# Mutating a minibinder against an Acinetobacter surface adhesin

The target is a surface-adhesin E family protein from Acinetobacter, possibly a single domain of it.

Target sequence: MSNVCLITFWYSLFIHVERRMNKLLFIALLLLGTNSLAATWEKVGENNASKYYFDSDSITPVNFKGKNIIKAWEKVVVKKPNGNTYKINDEVLSLTYFDCGSRLSGTKEIVTKRNGREIEDLSVSTNYPSLNDVVPESATEATFNSVCTTYQIKTGTRS

Starting binder, 67 residues: VRRVDLDFDDPDQPDAQLRFLIAQKLIDPGLDDPDDDDGDETLEAFLRRYAEHYPRGQGPVARRLLA

Backbone model:
């Protein structure tokens, strides 16, 4: 007879604890999920005019005229205004194709953000962007090397 | 928001083509004179330097915009 009361008490206590744990677990999962959904901007460099980043989570394979290369988002944050075109803190995002083997790169799309809002989107209408040689000792070379190395690490390929 | 489907072979899109090249200058400062911090570079001077760095790809677009 007392066993029924003890079982009911422990069952009620267990349900109450489970509800609290479930809420805390759900909140924790939401926090973890939001963290993994955010872009991961890796800083490549900085000069007097701008800061340079790439999104390491955006590095993905893409077909370029039958060849498998990669693409990734780059970001430039403006520090010094450039004529009438860019203002301080403008974010210029570039979807760039990288041919790591041939050391070629080219831009498919450019998105400009100002004050957290997209103000311009220039997208190449052809299936493929034009690729150019990576200029030595440029910010593009620094980004190219960082993107290509990051991809090799993630996929386990050798350089 | 200004959204443009950019075709570098279309002669009727000079402003969008130019805006794209100006963004490329920002993205790759190695195309700029590394010594200068002047805001005085003319558009013609920029396009000429860009055409020299990318003789294939988009360099021909820069030469066309110069004309």
């Amino acid at each position: 007879m007392s066993n029924v009361c003890l079982i009911t008490f422990w069952y009620s206590l267990f349900i109450h604890v489970e509800r609290r744990m479930n809420k805390l677990l759900f909140i924790a999962l939401l926090l973890l999920g939001t963290n993994s959904l955010a872009a991961t901007w890796e800083k490549v460099g900085e000069n007097n005019a701008s800061k340079y980043y790439f999104d390491s989570d955006s590095i993905t394979p893409v077909n370029f005229k039958g060849k498998n290369i990669i693409k990734a988002w780059e970001k430039v944050v403006v520090k010094k205004p450039n004529g009438n075109t860019y203002k301080i803190n403008d974010e210029v995002l570039s979807l760039t194709y990288f041919d790591c083997g041939s050391r070629l790169s080219g831009t498919k799309e450019i998105v400009t953000k100002r004050n957290g809002r997209e103000i311009e989107d220039l997208s190449v209408s052809t299936n493929y962007p034009s690729l150019n040689d990576v200029v030595p000792e440029s910010a593009t070379e620094a980004t190219f090397n960082s993107v290509c190395t990051t991809y090799q690490i993630k996929t386990g390929t050798r350089s | 928001v200004r959204r443009v489907d950019l075709d570098f072979d279309d002669p009727d899109q000079p402003d969008a083509q130019l805006r794209f090249l100006i963004a490329q200058k920002l993205i790759d400062p190695g195309l700029d004179d590394p010594d200068d911090d002047d805001g005085d570079e003319t558009l013609e001077a920029f396009l000429r330097r860009y055409a020299e760095h990318y003789p294939r790809g988009q360099g021909p677009v820069a030469r066309r915009l110069l004309a």

The site includes an exposed target strand running from E118 toward S125, which pairs with the binder's first strand. The binder's first helix lies across target residues such as V76, Y86, V92 and I110. All structures and outcomes here are computed, and no experiment supports them.

Each mutant is compared with the incumbent, the best design so far. Mutated residues always belong to the binder, and the residues they contact belong to the target.

## Q24->L, D33->V, H53->R

Q: Helix residue Q24 hydrogen-bonds to T107, while D33 and H53 have no lasting target contact. How does this mutant fare?

A: It ranks better and becomes the incumbent. L24 rests against T107, and R53 grazes V135, while V33 stays clear. Nonpolar contact may suit T107, but no mutation can be credited alone.

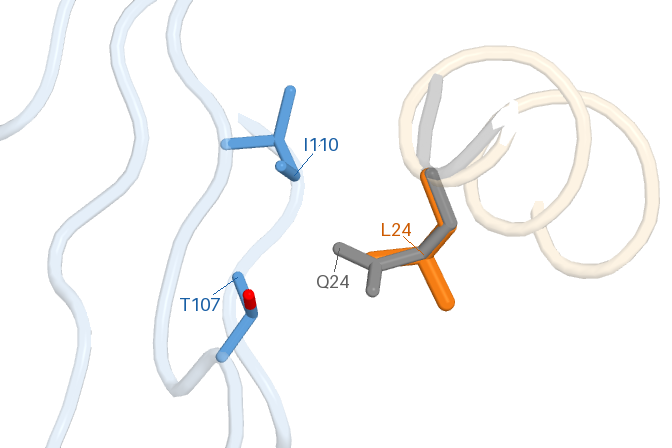
Q24->L near target T107 and I110, with the old side chain gray, the new one orange and target residues blue. In every panel, a dashed line is a polar contact in that particular model; the text goes by what most predictions agree on, which may be fewer bonds.

## D5->T, I22->R, Y50->Q

Q: Strand residue D5 brushes S123 and S125, helix residue I22 leans on T85, and Y50 has no steady partner. What follows?

A: The mutations are expected to hurt. T5 settles against S125, R22 only skims T85 and Y86, and the binder's A23 gains a backbone hydrogen bond to Y86. These contacts do not explain the decline.

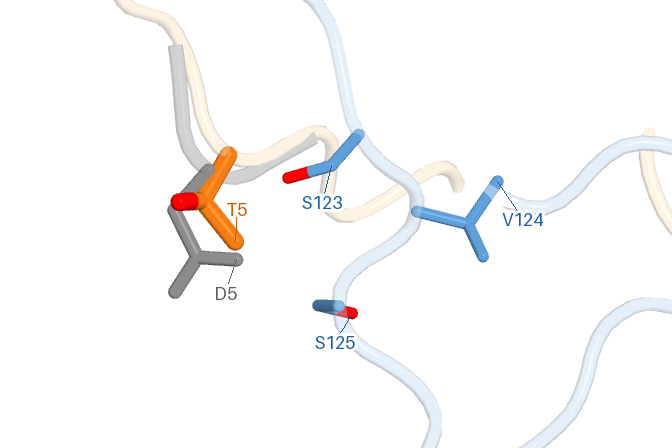
D5->T beside target S123, V124 and S125.

## R19->P, D37->E, Y54->W

Q: Helix residue R19 forms a salt bridge with E120. In the loops, D37 grazes K80 and Y54 lies against N132. What is the effect?

A: The mutant ranks far worse, with no reliable placement on the target. Proline is a plausible cause, since it removes the charge and disrupts helical hydrogen bonding, though it is not tested alone.

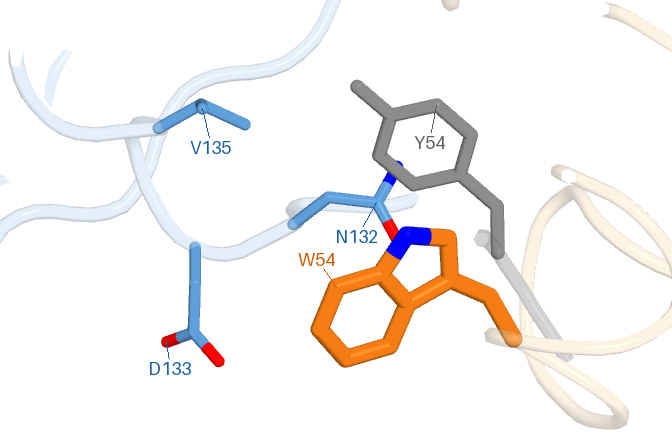
Y54->W near target N132, D133 and V135, with the mutant laid onto the earlier design's pose.

## F20->A, A23->G, R56->G

Q: On the first helix, F20 nestles among T107, I110, L122 and V124, and A23 meets I110. Loop residue R56 brushes N132. What happens when all three shrink?

A: A much weaker binder is expected, and it shifts position. A20 hardly reaches I110 and L122, G23 makes a backbone hydrogen bond to Y86, and G56 loses touch. Uncovering the hydrophobic patch probably contributes.

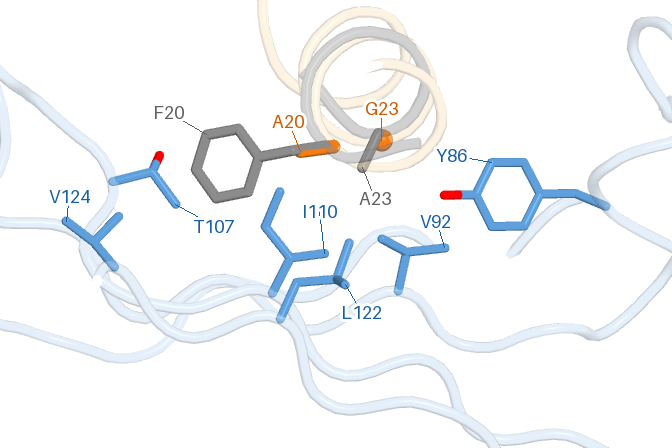
F20->A and A23->G among target Y86, T107, I110, L122 and V124.

## K25->F, L26->V, G57->A

Q: Helix residue L26 sits among V76, V78, Y86 and V92. K25 has no steady contact, and loop residue G57 skims S130. How do these mutations rank?

A: Far worse. V26 keeps only V76 and Y86, F25 finds no partner, and A57 grazes N132, D133 and V135. The binder's R2 and Y54 also lose packing against E120 and N132. With losses so scattered, blame cannot be pinned on valine.

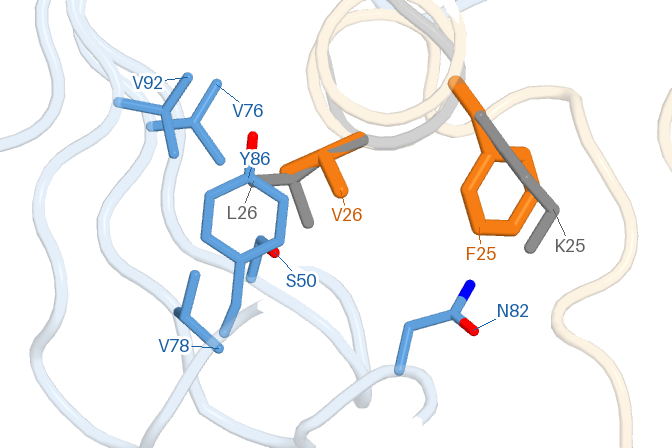
L26->V and K25->F near target V76, V78, Y86 and V92.

## F8->L, A16->L, D36->A

Q: Loop residue F8 lightly contacts V124, helix residue A16 grazes L122, and loop residue D36 brushes N48 and K80. What comes of changing them?

A: The combination is predicted to destabilize the complex. L16 still only grazes L122, while L8 and A36 lose contact. The binder shifts, and its R2 gives up a backbone bond to I119 and a salt bridge to E120. That disturbed pairing may outweigh new contacts by its V1 and R3.

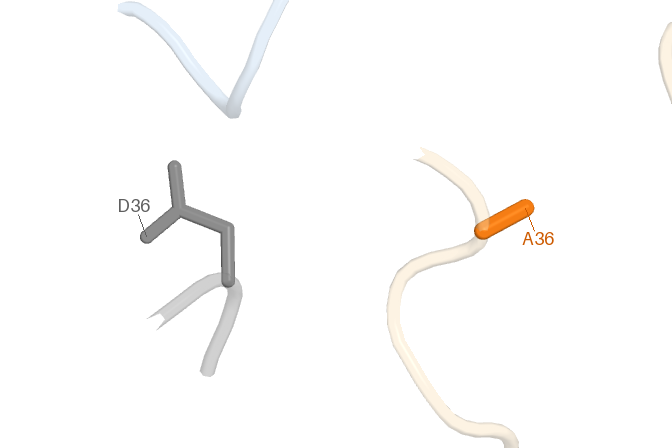
D36->A, with the old binder laid onto the new pose and no target residue close enough to draw.

## I27->T, D28->E, Q58->V

Q: At the first helix's end, I27 contacts V76 and V92, and D28 hydrogen-bonds to T140. Q58, in the third helix, skims S130 and N132. What is the result?

A: The mutations are predicted to be tolerated, with little change, so the incumbent stays. T27 meets Y52 and hydrogen-bonds to A139 and T140, but E28 only brushes S138 and A139, and V58 disengages. The binder shifts and its strand contacts rearrange, so gains and losses may cancel.

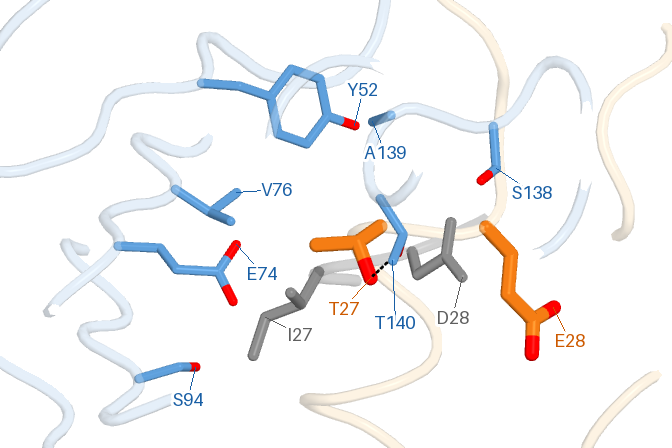
I27->T and D28->E near target Y52, V76, A139 and T140.

## L6->F, A23->V

Q: L6 pairs through its backbone with S123 and S125, and A23 sits against I110. How do larger side chains fare?

A: They are predicted to be highly damaging, and no dependable bound arrangement emerges. Crowding is a reasonable guess, as the binder comes close to the target at both positions, but either could be responsible.

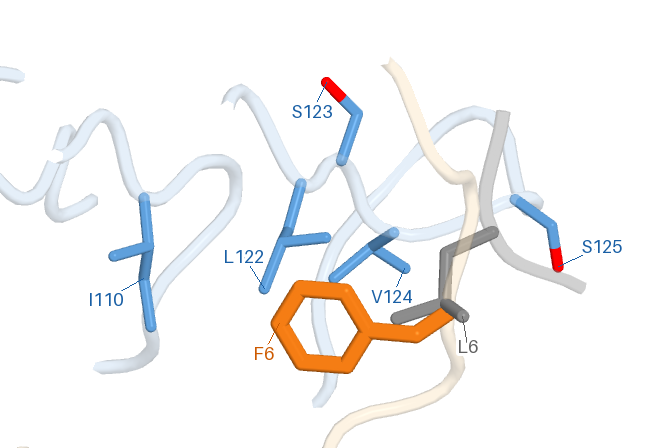
L6->F near target I110 and L122 through S125.

## I22->V, L26->H

Q: I22 rests on T85, and L26 occupies the pocket of V76, V78, Y86 and V92. What do these helix mutations do?

A: This mutant is expected to be a weaker binder. V22 keeps T85, but H26 retains only Y86. Polar histidine probably suits the valine-lined pocket poorly, and new hydrogen bonds from the binder's R56 to L131 and N132 do not appear to compensate.

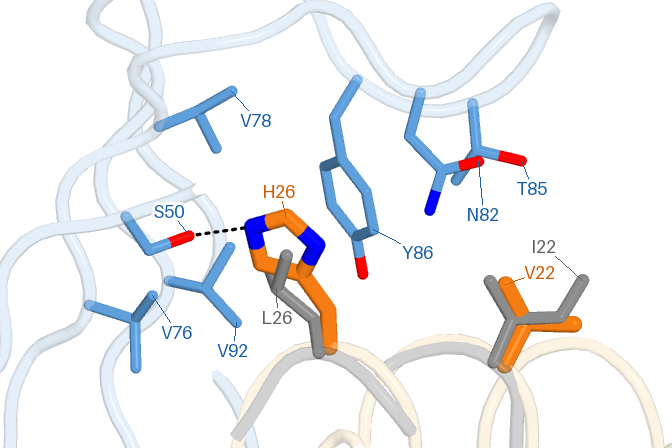
L26->H and I22->V near target V76, V78, T85, Y86 and V92.

## F8->L, I22->R

Q: F8 grazes V124 and I22 leans on T85. What happens when these previously tried mutations are paired?

A: The mutant ranks far better and becomes the incumbent. L8 has no steady contact, and R22 just skims T85 and Y86. Elsewhere, the binder's A23 hydrogen-bonds to Y86, and its R56 to L131 and N132. The benefit may be indirect, although both sets of bonds have appeared separately in worse mutants. So have both mutations, which shows how much context matters.

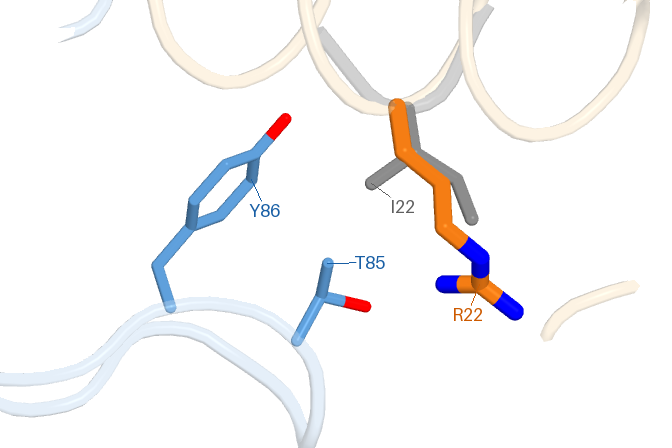
I22->R beside target T85 and Y86.

## L31->P, R56->G

Q: Loop residue L31 lies against E137, and R56 now hydrogen-bonds to L131 and N132. How does replacing both turn out?

A: The pair ranks worse. P31 contacts V135 and E137. G56 keeps the backbone bond to N132 but has no side chain to reach the L131 backbone. That loss, or proline's rigidity, may explain the drop.

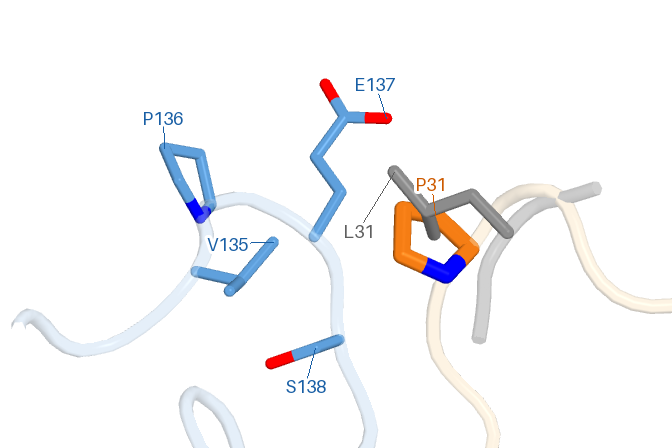
L31->P beside target V135, P136, E137 and S138.

## L6->N, D7->S, L24->M

Q: L6 pairs with S123 and S125, neighboring D7 brushes S125, and L24 rests on T107. What is the outcome?

A: The changes are expected to hurt badly, leaving the binder's location uncertain. Asparagine could make the same backbone bonds but favors strands less than leucine. Together with the phenylalanine mutant, this hints that position 6 is selective, though neither isolates it.

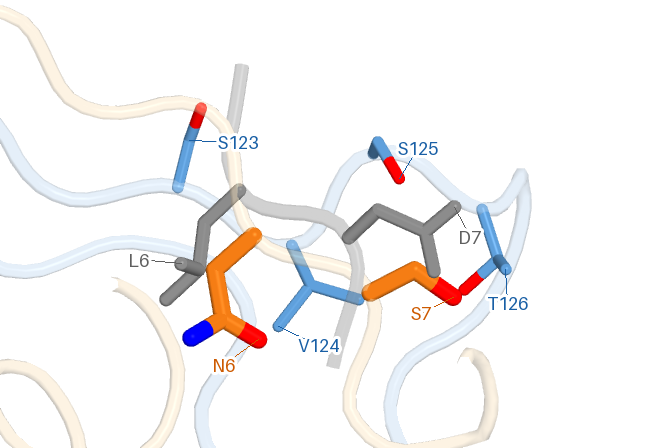
L6->N and D7->S along target S123 through T126.

## L24->A, L26->V, Q58->V

Q: L24 contacts T107, L26 touches V76, V78, N82, Y86 and V92, and Q58 hydrogen-bonds to N132. Where does this mutant rank?

A: About level, so the incumbent remains. A24 grazes I110, V58 grazes N132, and V26 holds V76, Y86 and V92. New packing by the binder's L6 and L8 along L122 to V124 may offset the losses. Valine at 26 can evidently be tolerated in this setting.

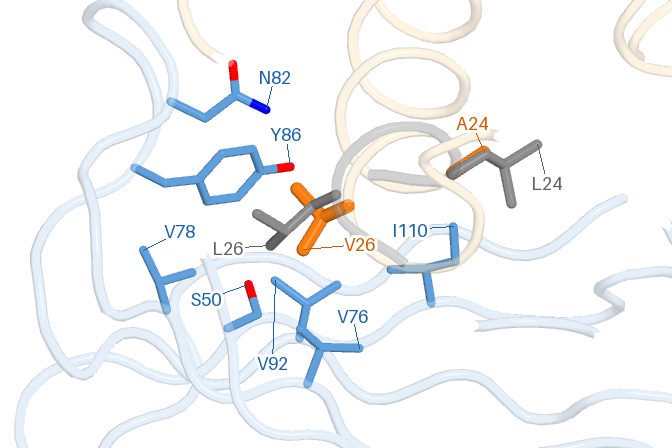
L26->V and L24->A near target V76, Y86, V92 and I110.

## L26->F, P55->L, R56->H

Q: L26 fills its pocket beside V76 and Y86, loop residue P55 brushes N132, and R56 bonds to L131 and N132. What do these substitutions bring?

A: They are predicted to destabilize the complex severely, and no convincing docked position is found. Phenylalanine may overfill the pocket, or the other mutations may reshape the loop facing N132.

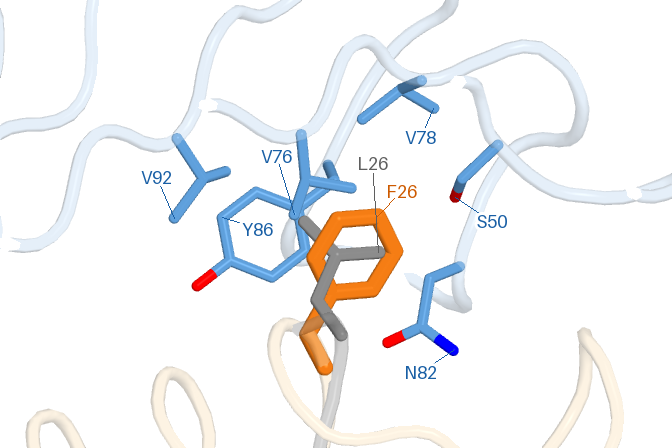
L26->F among target V76, V78, N82, Y86 and V92.

## D5->T, I27->R, Q58->A

Q: D5 lies against S125, I27 contacts V76, and Q58 hydrogen-bonds to N132. How does this trio fare?

A: It is predicted to be advantageous and becomes the incumbent. T5 keeps S125 and A58 lets go. R27 stretches along Y52, V76 and T140, forms a salt bridge with E74, and bonds through its backbone to A139 and T140. The binder's L26, P29 and G30 gain backbone bonds to Y52, A139 and N47, while its D28 loses its bond to T140. Arginine's reach and charge plausibly help, since threonine found similar backbone bonds without an overall gain, but neither is isolated.

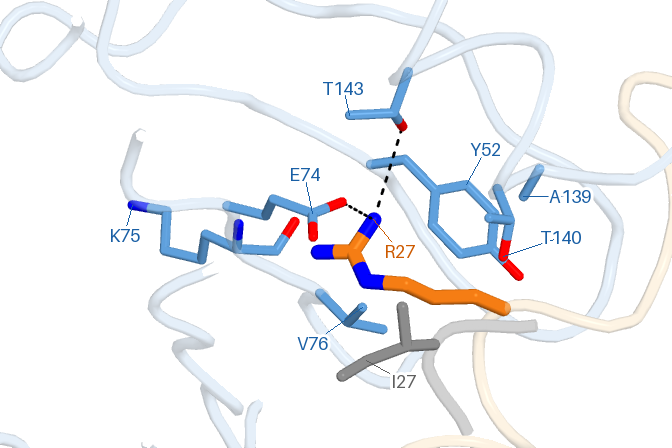
I27->R among target Y52, E74, V76, A139 and T140.

## L31->P, Y54->D, A58->V

Q: L31 now nestles among V44, G45, E46, Y52, A139 and A142. Y54 lies on N132 and V135, and A58 is free. What results?

A: The mutant ranks far worse. P31 loses steady contact, D54 keeps only N132, and V58 grazes N132. The binder's L26 and R27 also lose their hold on Y52. Both mutants with P31 rank worse, suggesting that proline suits this loop poorly, though losing the tyrosine ring may matter too.

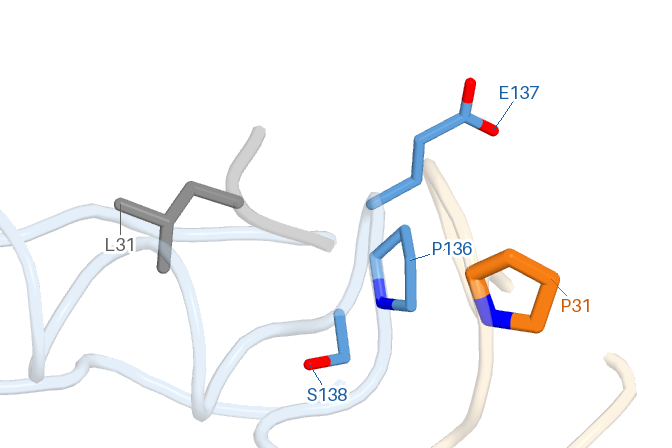
L31->P near target P136, E137 and S138, with the old binder laid onto the new pose.

## The resulting design

The best design overall carries D5->T, F8->L, I22->R, Q24->L, I27->R, D33->V, H53->R and Q58->A. It ranks far better than the start, and its interface is predicted with confidence.

Final sequence: VRRVTLDLDDPDQPDAQLRFLRALKLRDPGLDVPDDDDGDETLEAFLRRYAERYPRGAGPVARRLLA

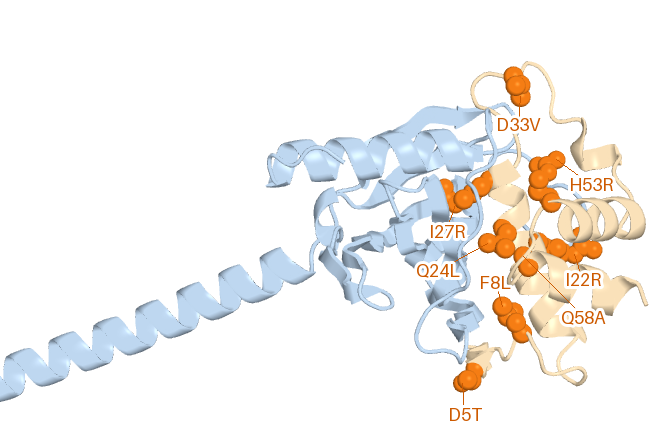
The whole final complex, with the target pale blue, the binder pale orange and side chains that differ from the start as orange spheres.

## What this target wants

The predictions favor a binder strand whose R2, V4 and L6 pair with the target backbone from I119 to S125. Nearby, binder arginines 2, 3 and 19 complement the target's acidic E118, E120 and D121.

On the helix, they favor a large hydrophobic residue at 20 over target T107, I110 and V124, a small alanine at 23, and an aliphatic residue at 26, with leucine retained and valine sometimes tolerated. Arginine at 27 reaches target E74. In the loops, the favored design seats L31 near target Y52 and A142, Y54 on V135, and R56 beside L131 and N132.

The predictions discourage proline at binder positions 19 and 31, phenylalanine or asparagine at 6, alanine at 20, and histidine or phenylalanine at 26. They also discourage replacing A23, Y54 or R56. Because every mutant combines several mutations, these preferences remain inferences.